Client: The target is a bacterial glutamine-hydrolyzing carbamoyl-phosphate synthase: MLGICLGHQVVARAFGARTFKLKFGHRGANHPVKDLHTGRVFITSQNHGYAVDPDGLHGGIQVSQVHLNDGTVEGLWHQELPVLTIQYHSEASPGPLDNVYIFDRFLEMVKAHREAR

The starting design is a 77-residue minibinder: QLEDIFYALFSLYYILLNAKKLSKSTLRRILRNLRTVAIEIVKSETKNKPKKERKRIIKRAKKTLREIRKIILKANQ

In silico complex, binder last:
């Protein structure tokens, strides 16, 4: 599954995290995000007032993406289950390659899950 | 946005049907947290319903989630 925006927060809470209110929110077209697995940095468009607090995350879920300006959680990835999440909407990003990147990451997860069975 | 929430909720329940790689205690913790989130969503979505109807909907949701939990735990024995 690919959890997006509020779906990302549902998944985070299922794995023991809480959400917290950002003082000013993440709103606009210039939000740099890093994928911790690939090292790739890309610019996102965001419009949300709450972020995931990773304290209490458990059950094999990991932080996979972070906001470079404030270090907040921007994505999750599960070690065993086919679960990937992003806080931002990839279709609202400045470039079409960012949409392709997230779908490629999800496809890699699906392939790895099928092979590990 | 509501569709994103329901998609994530039901997709995660579906994925947990095949989660034998997780320990039983871990799976139970996830199911507990997921139920909490699911009930909060139902309460938020029914806040404008008549009190008797809202109570009935929440009770039905709790019963359904209890049955889903049983199915998931059995499937991962």
């Amino acid at each position: 599954m690919l959890g997006i925006c509020l779906g990302h927060q549902v998944v985070a809470r299922a794995f023991g995290a809480r959400t917290f209110k950002l003082k000013f929110g993440h709103r606009g077209a210039n939000h740099p995000v890093k994928d911790l697995h690939t090292g790739r940095v890309f610019i996102t468009s965001q419009n949300h007032g709450y972020a995931v607090d990773p304290d209490g995350l458990h059950g094999g879920i990991q932080v996979s993406q972070v906001h470079l300006n404030d270090g907040t959680v921007e994505g999750l990835w599960h070690q065993e289950l086919p679960v990937l999440t992003i806080q931002y909407h990839s279709e609202a990003s400045p470039g079409p390659l960012d949409n392709v990147y997230i779908f490629d990451r999800f496809l890699e997860m699906v392939k790895a899950h099928r092979e590990a069975r | 946005q509501l569709e994103d929430i329901f998609y994530a909720l039901f997709s995660l329940y579906y994925i947990l049907l095949n989660a034998k790689k997780l320990s039983k205690s871990t799976l139970r913790r996830i199911l507990r947290n997921l139920r909490t989130v699911a009930i909060e969503i139902v309460k938020s979505e029914t806040k404008n319903k008549p009190k008797k109807e809202r109570k009935r909907i929440i009770k039905r949701a709790k019963k359904t989630l209890r049955e889903i939990r049983k199915i998931i735990l059995k499937a991962n024995q």

What is the site like?

Consultant: Two binder helices lie against a largely hydrophobic target patch that includes Met1, Val10, Ala14, Phe15 and Leu81, bordered by Arg13, His58, Glu80 and His89. All structures and binding effects here are computed rather than measured.

Client: Would a mutant with L12W, K21I and L22K bind better or worse than the start?

Consultant: Far worse, by prediction, with no reliable placement on the target. Binder Leu12 rests on target Met1 and Phe15, where tryptophan may be too bulky, and isoleucine cannot keep binder Lys21's salt bridge to target Glu80. The start remains the working design.

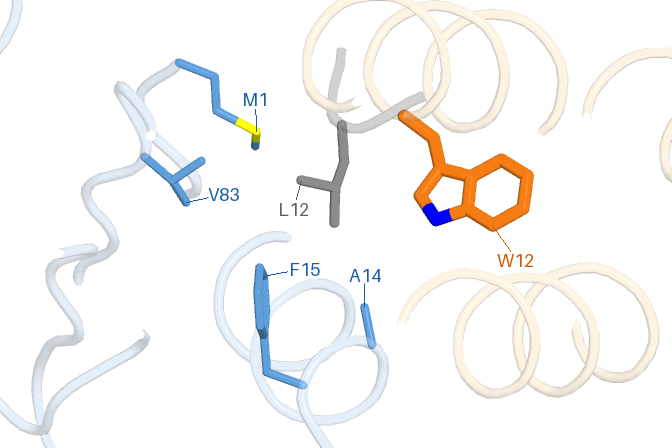
L12W laid onto the earlier pose near target Met1 and Phe15, with the old side chain gray, the new orange and target residues blue. Dashes in these pictures mark polar contacts in a single prediction; the description keeps to bonds found in a majority of the models.

Client: Do I5W, Y7E, L9Y and L12Y weaken or strengthen binding?

Consultant: They weaken predicted binding sharply, leaving no credible complex. Binder positions 5, 9 and 12 face target Leu6, Val10 and Phe15, and three new aromatic rings probably overcrowd that surface.

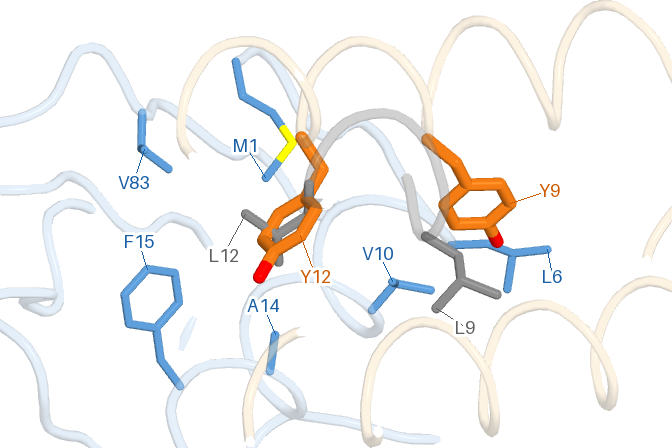
L12Y and L9Y near target Met1, Val10 and Phe15.

Client: What is the verdict on D4E with R29S?

Consultant: Beneficial, as modelled. Binder Asp4 only grazes the target, whereas Glu4, one carbon longer, hydrogen-bonds to target His89 and the Leu6 backbone. Binder Ser29 trades arginine's packing against target His58 for a hydrogen bond. Either could explain the gain, and both enter the working design.

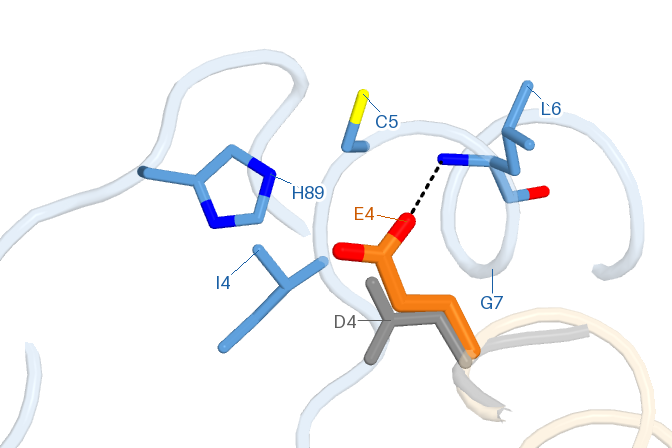
D4E beside target Leu6 and His89.

Client: What consequence do L34S and E40S have?

Consultant: Predicted binding becomes weaker. The short serines give up binder Leu34's packing against target Ala14 and binder Glu40's salt bridge to target Arg13. Binder Glu4 also loses its hydrogen bonds.

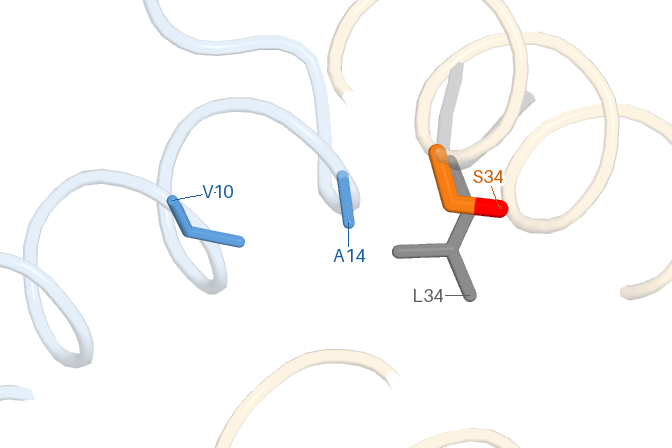
L34S near target Val10 and Ala14.

Client: Would F10Y, K21S and K43E make a better or worse binder than the working design?

Consultant: A better one, by prediction, so all three are kept. The contacts don't explain why: binder positions 10 and 43 make no lasting contact, and Ser21 still touches target Glu80 without lysine's salt bridge.

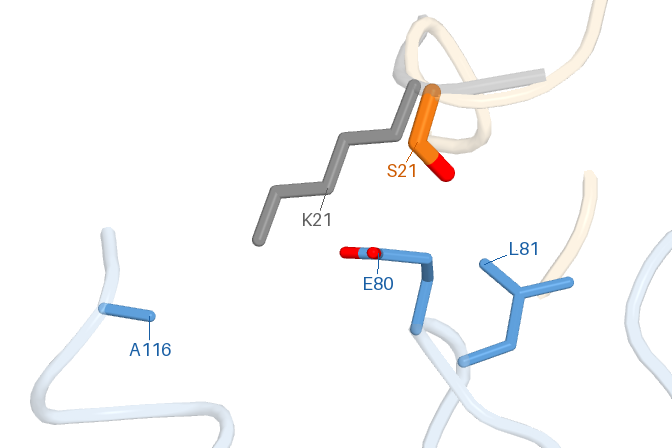
K21S beside target Glu80 and Leu81.

Client: Do L12V, L16T and T36I weaken or strengthen binding?

Consultant: They greatly weaken it in the model. Binder Val12 reaches target Phe15 but, unlike leucine, misses Met1. The binder shifts, bringing its Phe6 against target Ile102, Phe106 and Met109 while its Glu4 loses target His89. Valine may underfill leucine's space.

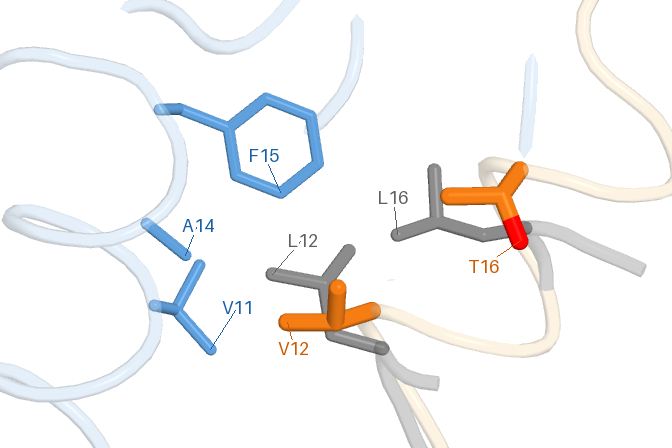
L12V and L16T near target Val11 and Phe15, with the old binder laid onto the new pose.

Client: Your verdict on I5A with V37I?

Consultant: Neutral in the prediction, so neither is adopted. Binder Ala5 loses target Val10 but keeps Leu6, while binder Ile37 covers target Val10 and Arg13 just as valine does.

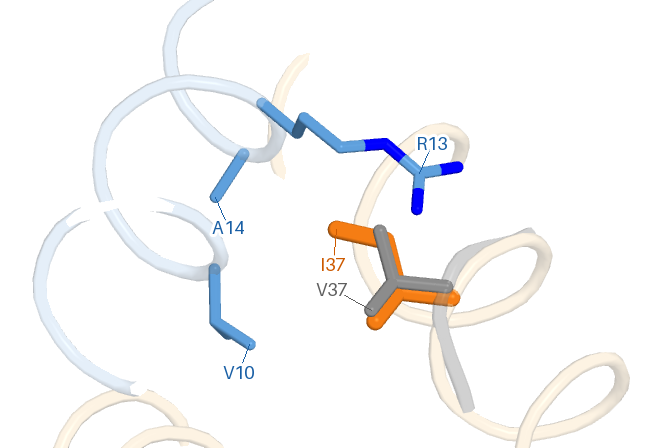
V37I against target Val10 and Arg13.

Client: What do Q1D, I5A, Y14E and E45D do to binding?

Consultant: It is predicted to become stronger, and all four join the working design. The contacts offer no clear reason. Binder Ala5 only brushes target Leu6 and Val10, Asp1 stays marginal, and positions 14 and 45 have no stable partner. Binder Glu4 even loses its bond to the target backbone.

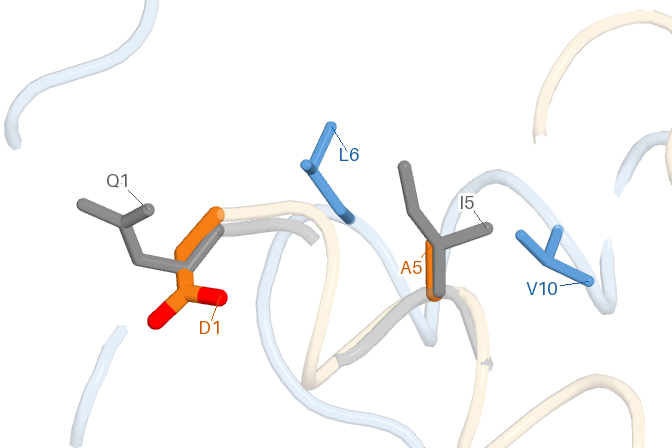
I5A and Q1D near target Leu6 and Val10.

Client: Would the D1Q, A8T and Y10F mutant bind better or worse?

Consultant: Worse, as computed, although binder Gln1 now leans on target Leu6 and binder Thr8 adds target Met1. Binder Ala8 sits against target Gly7 and Val10, where a branched, polar side chain may fit poorly. Either reversion could also contribute.

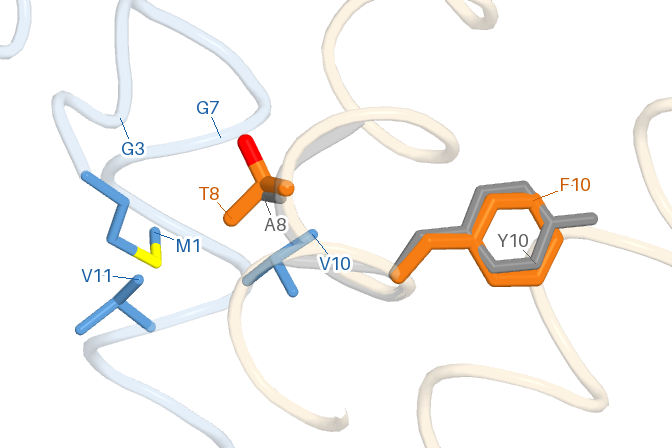
A8T and Y10F with target Met1, Gly7 and Val10.

Client: Do A5L, E14Y, N18S and E40N weaken or strengthen it?

Consultant: They weaken modelled binding severely. Binder Leu5 settles against target Leu6, but neutral Asn40 cannot replace glutamate's salt bridge to target Arg13. Binder Glu4 and Ala8 also lose target His89 and Gly7, respectively.

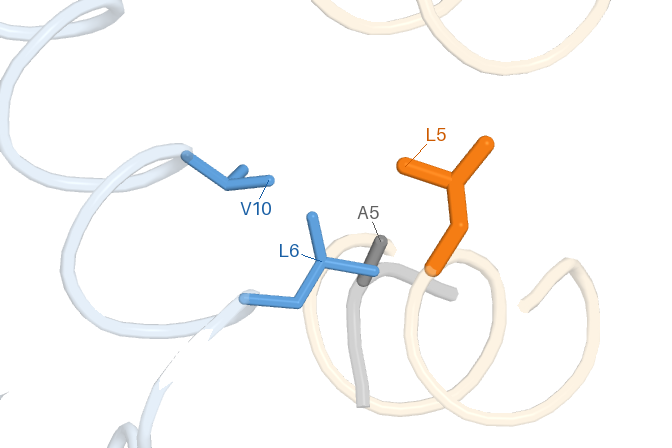
A5L beside target Leu6 and Val10.

Client: And the verdict on A8V, S11L and L22T?

Consultant: Highly detrimental, by prediction. Binder Val8 adds target Met1 to alanine's contacts, and Leu11 touches that methionine as serine does. But the binder moves, parting its Leu12 from target Phe15 and its Glu4 from target His89. Extra bulk may push the helix out of place.

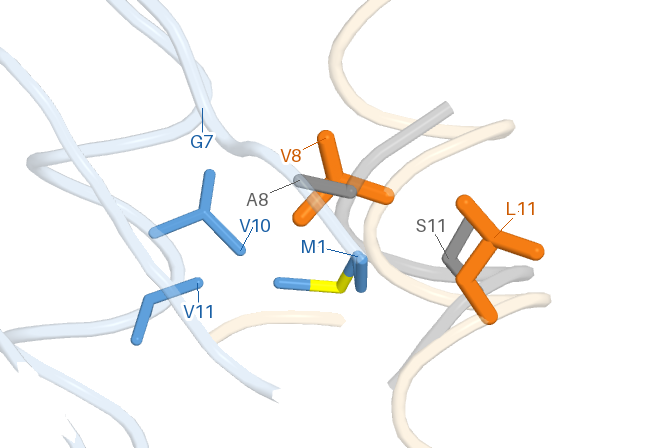
A8V and S11L against target Met1, Gly7 and Val10.

Client: What follows from E4R with S11W?

Consultant: Binding is expected to become weaker, which the contacts don't explain. Binder Arg4 keeps a hydrogen bond to target His89 and adds a salt bridge to target Glu91, while binder Trp11 still meets target Met1. More contacts need not mean a better design.

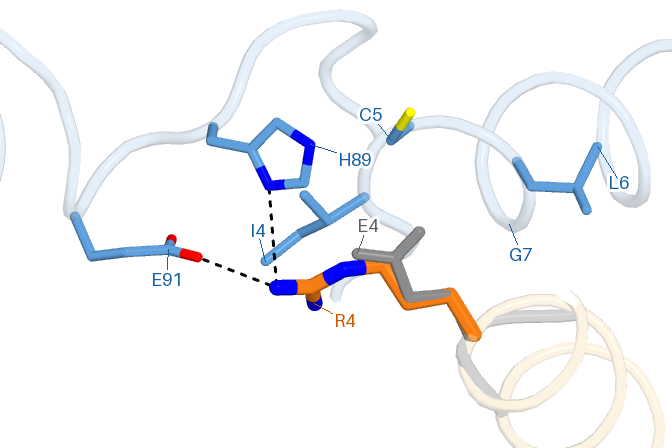
E4R near target Ile4, His89 and Glu91.

Client: Would a mutant carrying Y13M, N18Q, T36D and D45E bind better or worse?

Consultant: Worse, in the model. Binder Gln18 exchanges a faint touch on target Leu81 for a hydrogen bond to target Arg117, and binder Asp36 loses a marginal contact with target Arg13. The other replacements lack steady contacts, so the cause is unclear.

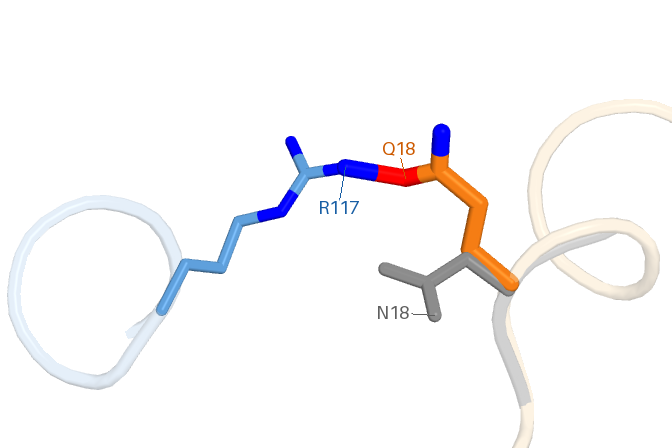
N18Q beside target Arg117.

Client: Do D1N, L12A and L16V weaken or strengthen binding?

Consultant: They weaken predicted binding drastically, and no dependable pose emerges. In the working design, Leu12 nestles among target Met1, Val11 and Phe15. Alanine probably leaves that hydrophobic space empty, though the other replacements may share the blame.

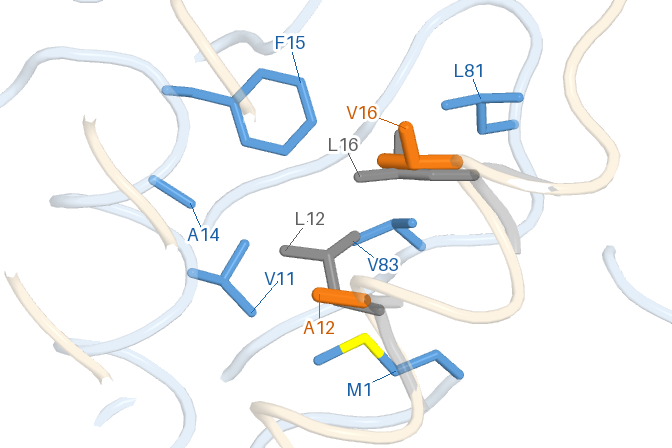
L12A and L16V near target Met1, Phe15 and Leu81.

Client: How do you judge E4G, I15R, T26D and E40W?

Consultant: Strongly detrimental, as computed. Binder Ile15 contacts target Met1, Leu81, Pro82 and Val83, a nonpolar cluster of which charged arginine retains only Pro82. The hydrogen bond to target His89 and the salt bridge to target Arg13 also disappear.

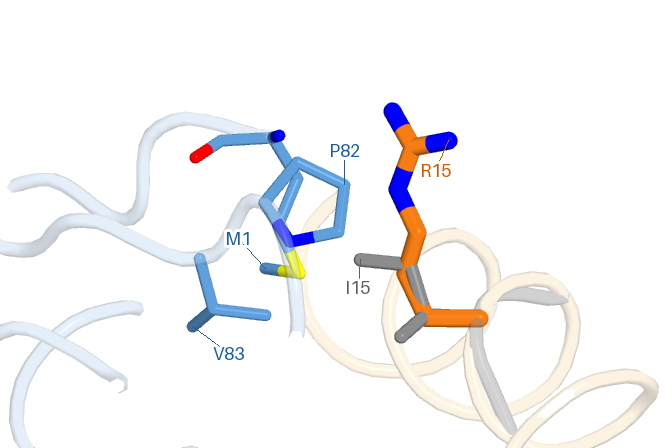
I15R near target Met1, Pro82 and Val83, with the old binder laid onto the new pose.

Client: What effect do Y7S, L12Y and N18L have?

Consultant: Predicted binding becomes much weaker, with no trustworthy arrangement of the pair. Binder Tyr7 and Asn18 only skim the target, so suspicion falls on Tyr12, whose large, polar-tipped ring may not fit leucine's place by target Phe15.

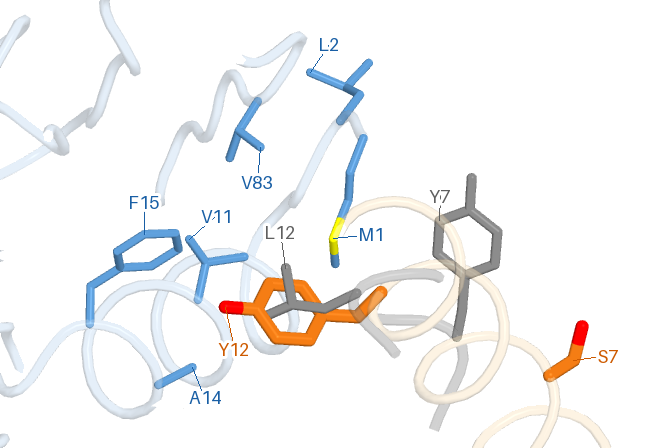
L12Y and Y7S near target Met1, Leu2 and Phe15.

Client: Would A5M with V37L bind better or worse?

Consultant: Worse, by prediction. Binder Met5 engages target Leu6 and Val10 more fully than alanine, and binder Leu37 adds target Ala14. However, binder Leu12 loses target Phe15 and binder Ile30 loses target Ala14, suggesting that these gains disturb packing nearby.

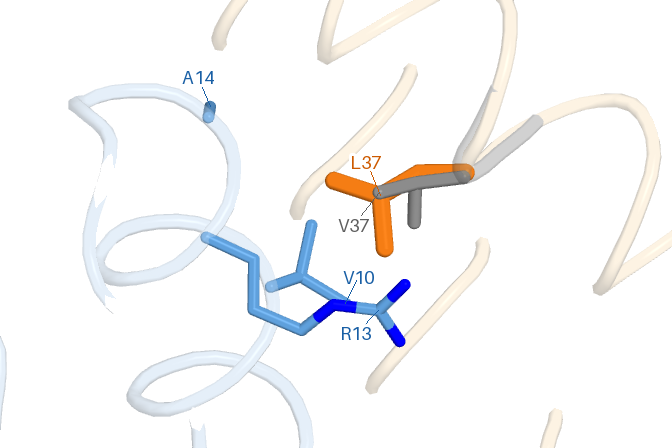
V37L near target Val10, Arg13 and Ala14, with the old binder laid onto the new pose.

Client: Do I15F, N18Q, S29G and I30V weaken or strengthen binding?

Consultant: They greatly weaken computed binding. Binder Phe15 and Val30 keep the isoleucines' partners, but Gly29 drops the hydrogen bond to target His58 and may loosen its own helix. The pose changes, separating binder Ala8 from target Gly7 and binder Leu12 from target Phe15.

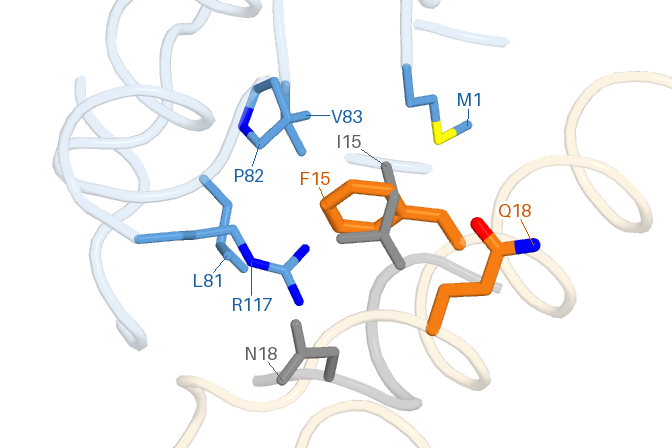
I15F and N18Q with target Met1, Leu81, Pro82 and Val83.

Client: Which design is best overall?

Consultant: The one carrying Q1D, D4E, I5A, F10Y, Y14E, K21S, R29S, K43E and E45D. It has a confidently modelled interface and is predicted to bind far better than the start: DLEEAFYALYSLYEILLNAKSLSKSTLRSILRNLRTVAIEIVESDTKNKPKKERKRIIKRAKKTLREIRKIILKANQ

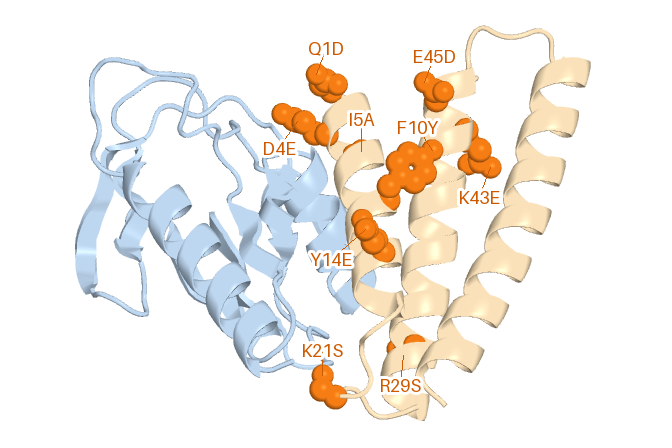
The final complex, with the target pale blue, the binder pale orange and side chains that differ from the start as orange spheres.

Client: So what does this target want from a binder?

Consultant: The predictions favor a closely fitted hydrophobic center, though replacements come in groups, so individual roles are inferred. Binder Leu12 sits among target Met1, Val11 and Phe15, and binder Ile15 covers target Met1 and Leu81 through Val83. Small binder residues, Ala8 and Ser11, seem to let the first helix lie close, while Ile30, Leu34 and Val37 on the second supply aliphatic packing.

Around that center, they favor polar partners: binder Glu4 for target His89, Ser21 for target Glu80, Ser29 for target His58, Asn33 for the target Ala14 backbone, and Glu40 for target Arg13.

Avoid enlarging or shrinking binder Leu12, since every mutant that does so fares far worse in prediction. The models also disfavor designs with extra bulk at binder positions 8 and 11, arginine or phenylalanine at 15, or no acid at 40. Be wary of any added contact that displaces the central packing.